User: The target is a DUF4258 domain-containing protein from an Anaerolineae bacterium, possibly a single domain of it: MPDDLIRWILAGRTLAERLQRIETALAHEGYALPPLPRGVDLSEAGEIHWLRGEPHTVRYTVVDQGGRKVYHYREREVDHIMVHRFRKGDEWALEYLAAIPHILQGGRVISIEAERVVYHSRRRYLNPETGDRVPLRVIIRLSSAGRWYVATFYPWYRGGR

The starting design is an 80-residue minibinder: SKEALQELISKQYLNLVFSPPEEFDEILGRDSLEFLEREGASEEDIREAERIREEAVKSGDPVEVYARVILYLVGWAKRQ

Folding the sequences together gives this model.
Amino acid sequence: MPDDLIRWILAGRTLAERLQRIETALAHEGYALPPLPRGVDLSEAGEIHWLRGEPHTVRYTVVDQGGRKVYHYREREVDHIMVHRFRKGDEWALEYLAAIPHILQGGRVISIEAERVVYHSRRRYLNPETGDRVPLRVIIRLSSAGRWYVATFYPWYRGGR
Amino acid sequence: SKEALQELISKQYLNLVFSPPEEFDEILGRDSLEFLEREGASEEDIREAERIREEAVKSGDPVEVYARVILYLVGWAKRQ
Repeated sequence: MPDDLIRWILAGRTLAERLQRIETALAHEGYALPPLPRGVDLSEAGEIHWLRGEPHTVRYTVVDQGGRKVYHYREREVDHIMVHRFRKGDEWALEYLAAIPHILQGGRVISIEAERVVYHSRRRYLNPETGDRVPLRVIIRLSSAGRWYVATFYPWYRGGR
Repeated sequence: SKEALQELISKQYLNLVFSPPEEFDEILGRDSLEFLEREGASEEDIREAERIREEAVKSGDPVEVYARVILYLVGWAKRQ
């Protein structure tokens, strides 16, 4: 593939535009991109929002089963979710971050509070190191700016870890 | 095969969107190597794929990493 095609793809101003250009290039070669899960939207991808005094980059949004528009932020994922998973020895769960939209849309509602909602996956996931089969927990929170966001994600072990 | 490459393309697109960039690069590298090995690619072609990925990673842009690696694999498969 010539460097001109790559330059054209990367000249897209937004993530969504660059992904569309990739889709176009692949379609010319007879390949397709899969659809995103229902409710996942990339139109705000790349936008910067302030969360707790820190800039956060939108990865995507998803509308949960309660009708809440939930933001998934890159920095929250990297600096909090991943850090905690490695600290806890739960990095195996990071392979399932793509399940978060499904959990928000079809998971069990564990609790609803004014600024916090807790979901569990309906499916249990195998911890390959222990053999435990556990749900994945997603917690969303309401920021001071009035946006719901994915606050954390972890395997939930009965009785604590 | 075209089906195998399509599966790789699809998986890595979802990883590009949903996985942290650090995880994405590692998974893409592993899966592209496995694809090339299974499809009988030469050591030279495998080294070229790795060179392309390693250079793309320097940009810090996972979209660039995806585009450069996947389009290389498409071009490679077309020549087979």

Where does it sit?

Expert: Binder helices 1 and 4 cover a largely hydrophobic surface that includes the target's Ile22, Leu26 and the loop around Tyr31 and Pro34. Binder Phe18 rests against target Pro37, Tyr60 and Ala98, and the start of binder helix 2 lies near target Arg74 and Met82. All structures and binding effects here are computed and would need testing in the laboratory.

User: What do Y13F, I27L and A67V do to this parent sequence?

Expert: Predicted binding is about the same, so the edits are dropped. Without its hydroxyl, the binder's ring at 13 still meets target Leu19, Leu33, Pro34 and Leu36. Position 27 has no steady partner either way. Binder Val67 adds target Ile6 and Ile9 to its Ile22 contact, with no net benefit.

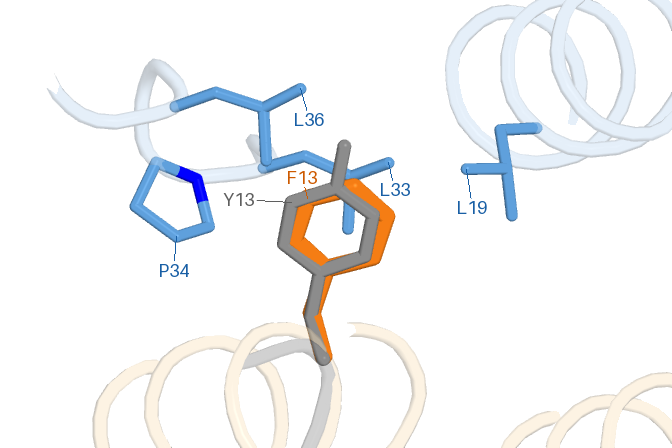
Y13F, with the old side chain gray, the new one orange, and target Leu19, Leu33, Pro34 and Leu36 blue. Each close-up shows one of several predicted models, with close polar atoms joined by dashes; the discussion ignores those that don't recur across predictions.

User: What about L5R, P20I and Y66P?

Expert: This candidate is predicted to bind far worse, and it cannot be placed reliably on the target. The original side chains touch target Tyr31, Met82 and Ile22, respectively. A proline within helix 4 or a charge beside Tyr31 could plausibly be disruptive, but the cause is unresolved.

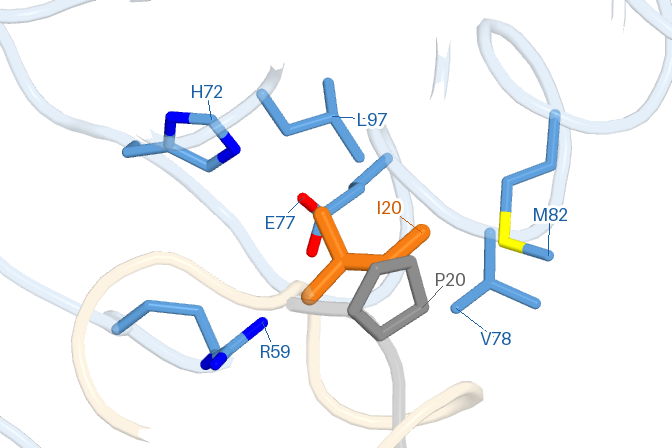
P20I laid onto the parent's pose, near target Arg59, Glu77, Met82 and Leu97.

User: And Y13F with E23I?

Expert: The pair is predicted to bind better and becomes the parent sequence. Binder Phe13 keeps the tyrosine's contacts. Where binder Glu23 only grazes target Met82, isoleucine settles against Met82 and Leu94, plausibly a better match for those nonpolar groups. Nearby, binder Glu22 and Arg30 gain salt bridges to target Arg74 and Glu95. E23I is the likelier contributor, though it is not tested alone.

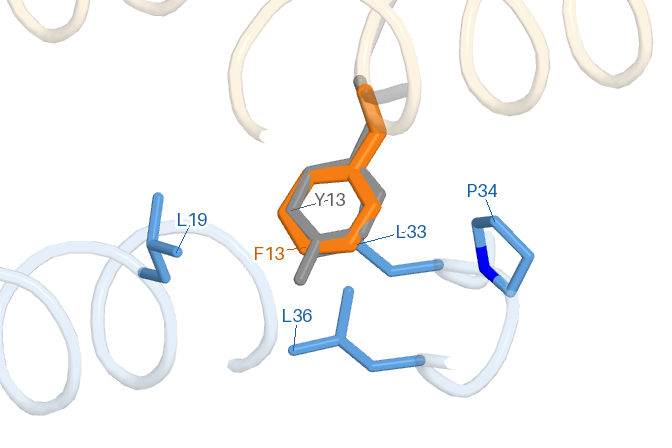
Y13F beside target Leu19, Leu33, Pro34 and Leu36.

User: How do K2R, Q6N and E64A fare?

Expert: They are predicted to bind better, and all three enter the parent sequence. Binder Lys2 hydrogen-bonds to the backbone of target Gly30, while arginine also reaches that of Glu29. Binder Asn6 preserves glutamine's contact with target Tyr31 and its bond to the Ala32 backbone. Binder Ala64 stays against target Leu10, removing a charge beside a hydrophobic group. Any of these could contribute.

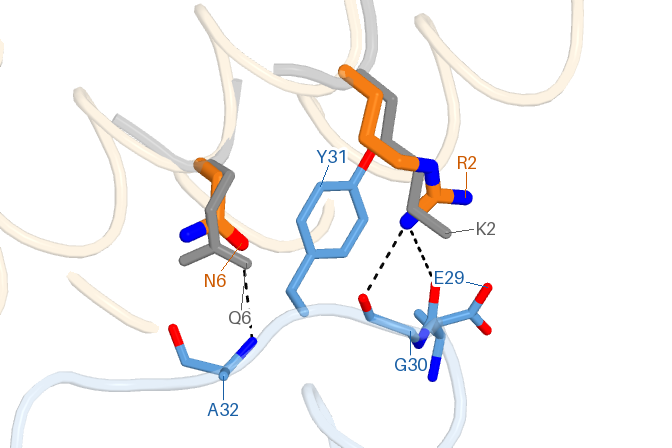
K2R and Q6N along target Glu29, Gly30, Tyr31 and Ala32.

User: What happens with I9V, S19H and K78I?

Expert: The candidate is predicted to bind worse. The shorter binder Val9 keeps target Tyr31 but loses Leu26, and binder Ile78 cannot form lysine's salt bridge to target Glu29. Binder His19 gains contacts with target Glu95, Leu97 and Ala98, which apparently do not compensate.

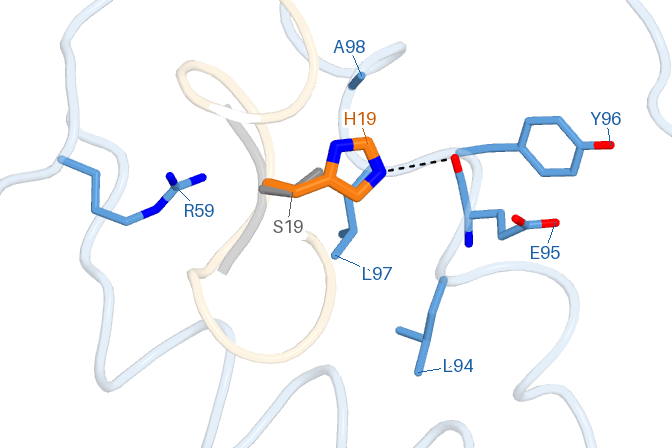
S19H near target Arg59, Glu95, Leu97 and Ala98.

User: And R2K, L14E and S19M?

Expert: Predicted binding hardly moves, so the parent sequence stays. Binder Lys2 loses arginine's backbone bonds, while binder Glu14 trades contact with target Pro34 for a hydrogen bond to His102. Binder Met19 keeps its backbone bond to target Arg59 and adds contact with Glu95. Gains and losses may cancel.

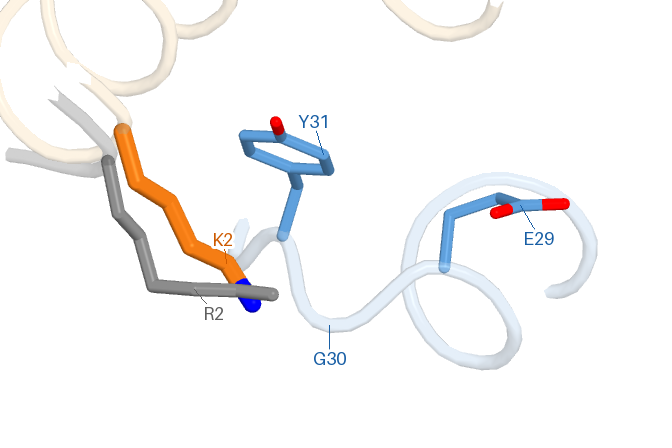
R2K beside target Glu29, Gly30 and Tyr31.

User: What follows from R2W, Y66I and V74A?

Expert: The result is predicted to bind far worse. Binder Trp2 touches target Tyr31 but makes neither of arginine's backbone bonds. Binder Ile66 loses target Ile22, and binder Ala74 keeps Tyr31 but loses Glu29. Since Lys2 also lacks those bonds in a tolerated candidate, the thinner packing along helix 4 may matter more.

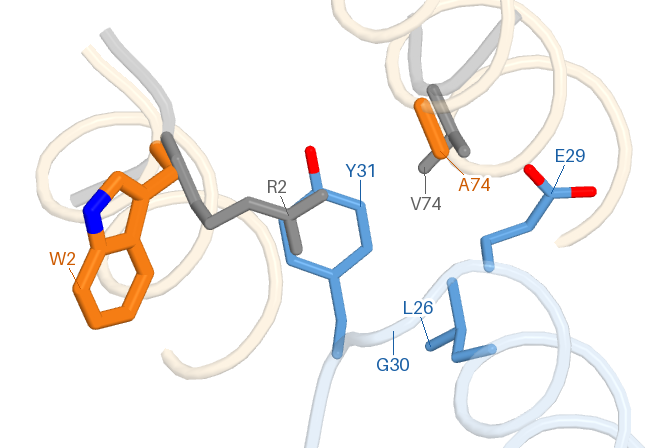
R2W and V74A around target Leu26, Glu29, Gly30 and Tyr31.

User: How about F18Y, P20Y and I23W?

Expert: These too are predicted to bind far worse. Binder Tyr18 retains most of phenylalanine's neighbors but loses target Leu36 and the backbone bond to Arg59. Binder Tyr20 moves from target Met82 and Leu97 toward Arg59 and Val78, while binder Trp23 exchanges target Leu94 for Phe86. Three larger side chains so close together may crowd this region.

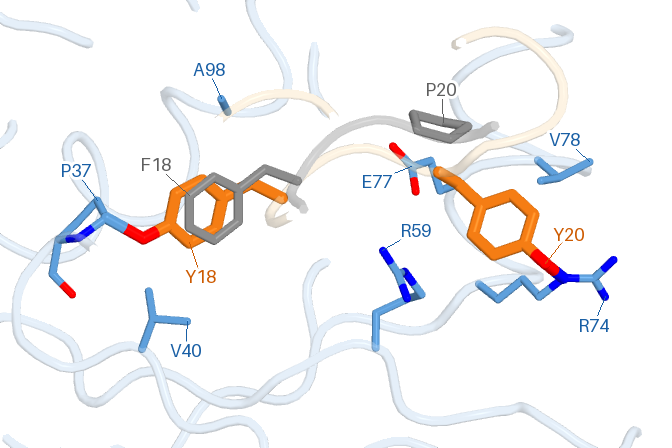
F18Y and P20Y near target Pro37, Val40, Arg59, Glu77, Val78 and Ala98.

User: What do I9F and F18M do?

Expert: They leave predicted binding about level and are not kept. Binder Phe9 touches target Leu26 and Tyr31, as isoleucine does. Binder Met18 gives up target Leu36 and Val40 but holds Pro37, Tyr60, Ala98, Pro101 and the Arg59 backbone bond. A flexible hydrophobic chain can apparently stand in for the ring.

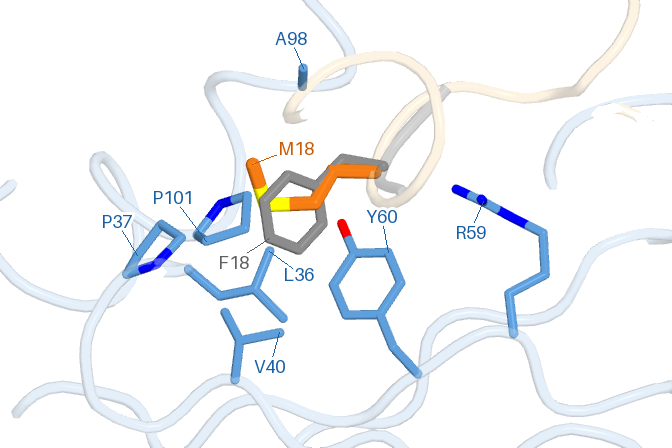
F18M among target Leu36, Pro37, Val40, Arg59, Tyr60, Ala98 and Pro101.

User: And S10G with L16M?

Expert: No real change in binding is predicted, and the parent sequence stands. Binder Gly10 gives up most of serine's contact with target Pro34, while binder Met16 extends beyond target Leu19 to Ile22. Either both changes matter little or they offset each other.

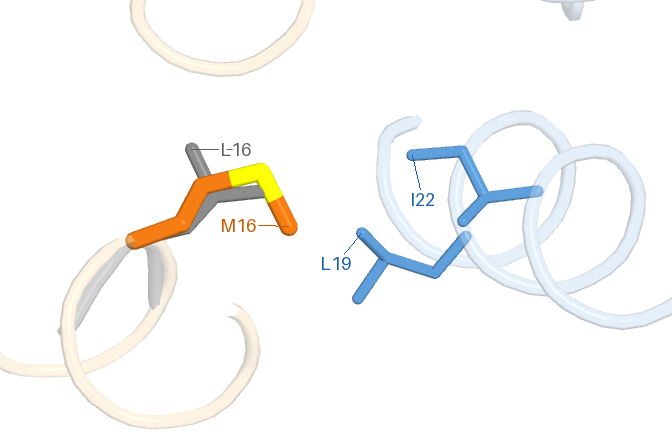
L16M next to target Leu19 and Ile22.

User: What about S10M with A64G?

Expert: Binding is again expected to be similar, so neither is adopted. Binder Met10 adds target Leu33 to its Pro34 contact, while binder Gly64 only brushes target Leu10. Position 10 appears to accept very different sizes.

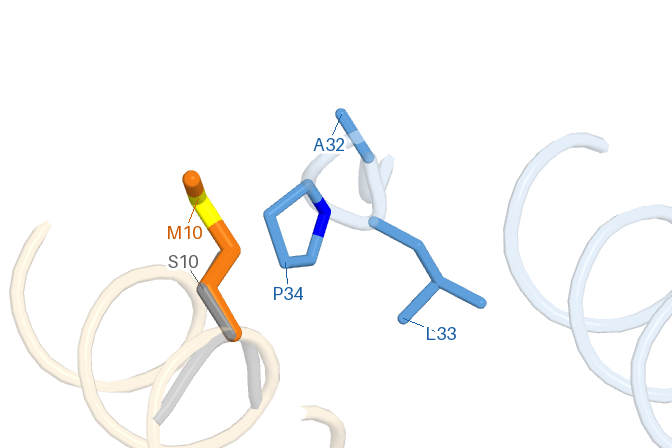
S10M beside target Ala32, Leu33 and Pro34.

User: How does V17I with F18N turn out?

Expert: It is predicted to bind far worse. Binder Ile17 keeps target Leu36, exchanges Leu19 for Leu42 and gains a backbone bond to Arg59. Binder Asn18 loses its own bond to Arg59 and retains only target Tyr60 and Ala98. A small polar group probably leaves this hydrophobic pocket underfilled, although V17I may share responsibility.

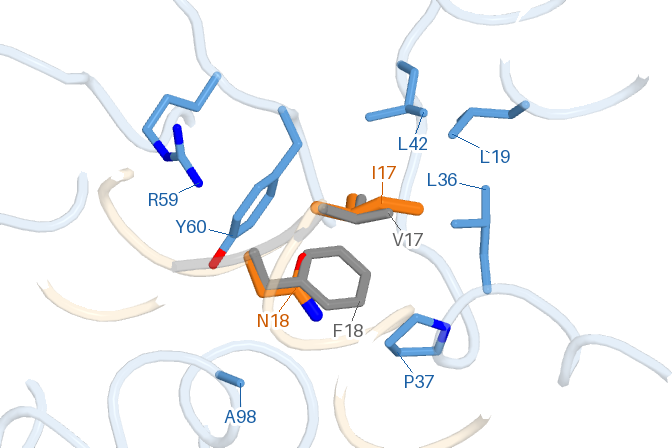
V17I and F18N near target Leu36, Pro37, Leu42, Arg59, Tyr60 and Ala98.

User: And F18E, V63M and Y66R?

Expert: This combination is predicted to bind far worse. Binder Glu18 keeps the backbone bond to target Arg59 but none of the ring's packing, and binder Arg66 loses target Ile22. Binder Met63 adds target Leu19 and Ile22, evidently too little to offset placing charges at two hydrophobic sites.

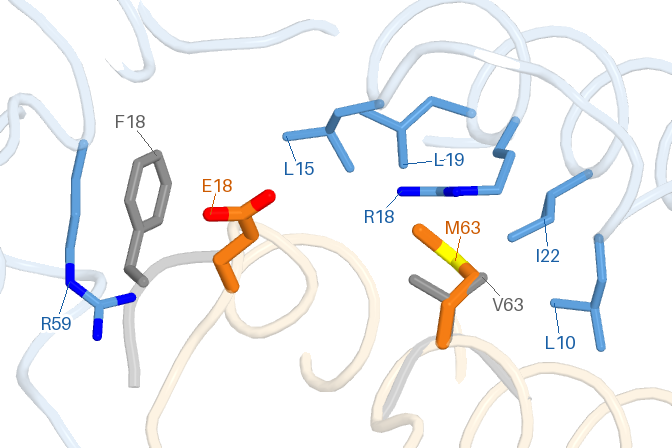
F18E and V63M, with the old binder laid onto the new pose, near target Leu10, Arg18, Leu19, Ile22 and Arg59.

User: What is the effect of F13Y and R30A?

Expert: Together they are predicted to bind worse. Binder Tyr13 keeps the ring's contacts and regains target Leu36, whereas binder Ala30 loses the salt bridge to target Glu95. The two rings look interchangeable in the first candidate, so the missing salt bridge is the likelier cause.

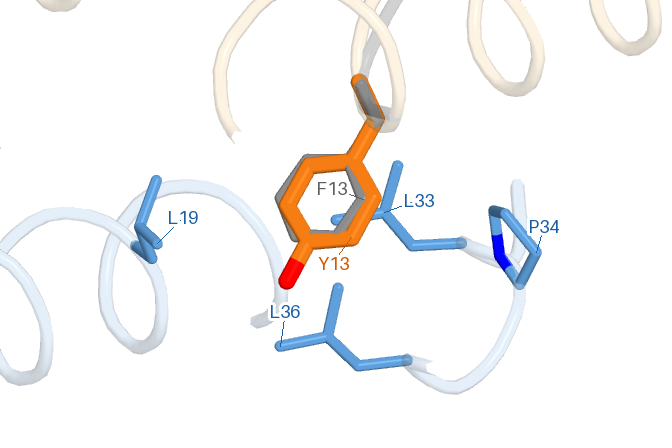
F13Y against target Leu19, Leu33, Pro34 and Leu36.

User: And S10M with E22H?

Expert: The prediction is that it binds worse. Binder Met10 again touches target Leu33 and Pro34. Binder His22 contacts target Met82 in place of glutamate's salt bridge to Arg74. Because S10M is tolerated alongside A64G, suspicion falls on the lost charge pair.

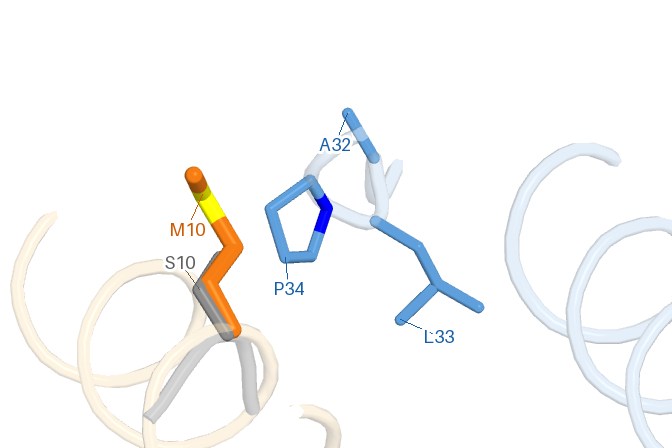
S10M next to target Ala32, Leu33 and Pro34.

User: What about L14F and A64E?

Expert: Predicted binding is essentially unchanged, and the edits are set aside. Binder Phe14 adds target Leu36 to Pro34, and binder Glu64 touches target Leu10 as alanine does. Binder Ile70 and Leu71 lose target Leu26 and Ile6, respectively, perhaps canceling the gain.

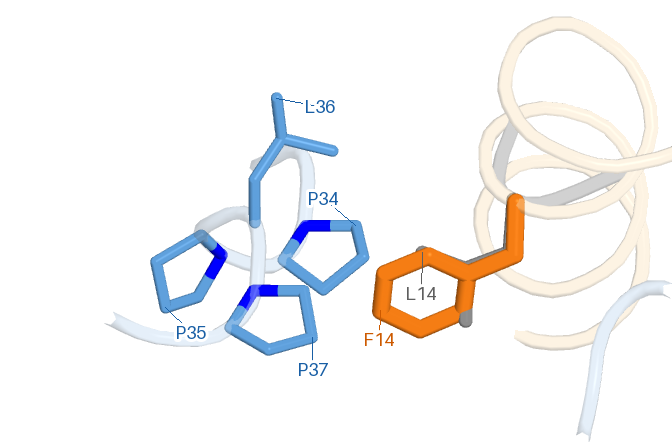
L14F along target Pro34, Pro35, Leu36 and Pro37.

User: How do L5V, E22Q and A67R compare?

Expert: They are predicted to bind worse than the parent sequence. Binder Val5 still meets target Tyr31, and binder Arg67 reaches target Ile22. Binder Gln22 resembles glutamate in shape but lacks its charge, and the salt bridge to target Arg74 disappears. That echoes E22H, although hydrogen bonds from binder Arg2 and Asn6 are also lost.

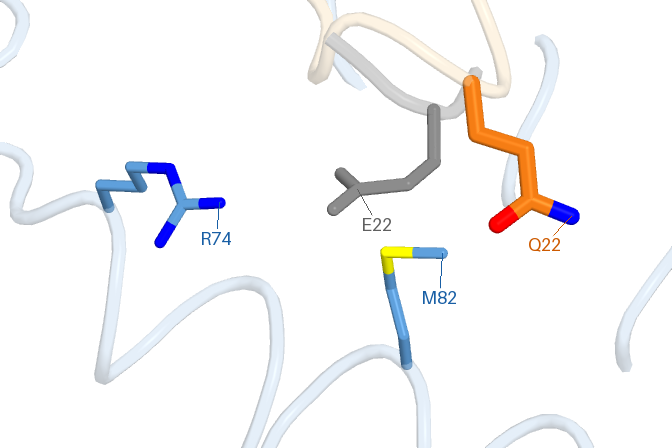
E22Q near target Arg74 and Met82.

User: Which design is best overall?

Expert: The one carrying K2R, Q6N, Y13F, E23I and E64A has a confidently modelled interface and is predicted to bind far better than the start: SREALNELISKQFLNLVFSPPEIFDEILGRDSLEFLEREGASEEDIREAERIREEAVKSGDPVAVYARVILYLVGWAKRQ

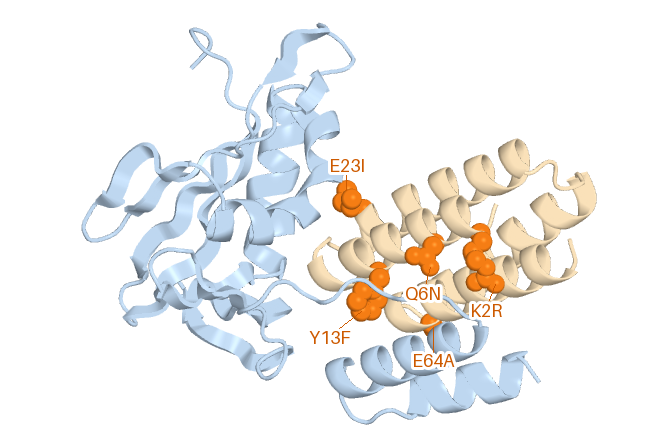
The final complex, with the target pale blue, the binder pale orange and the side chains that differ from the start as orange spheres.

User: What does this target want from a binder?

Expert: The predictions favor a large hydrophobic side chain at binder position 18, phenylalanine or methionine, in the pocket formed by target Pro37, Tyr60, Ala98 and Pro101. They also favor nonpolar coverage elsewhere: binder Ile23 against target Met82 and Leu94, a ring at 13 against Leu19 and Leu33, isoleucine or phenylalanine at 9 against Leu26 and Tyr31, and binder Tyr66 against Ile22.

Around this packing, they favor complementary charges, with binder Glu22 facing target Arg74, binder Arg30 facing Glu95 and, less certainly, binder Lys78 facing Glu29. Binder Arg2 and Asn6 supply hydrogen bonds to the target's backbone, while positions 10, 14 and 64 appear permissive.

They disfavor small polar or charged groups at 18, replacing Tyr66, breaking those salt bridges, and enlarging 18, 20 and 23 together. Every candidate combines edits, so these preferences for individual positions remain inferences.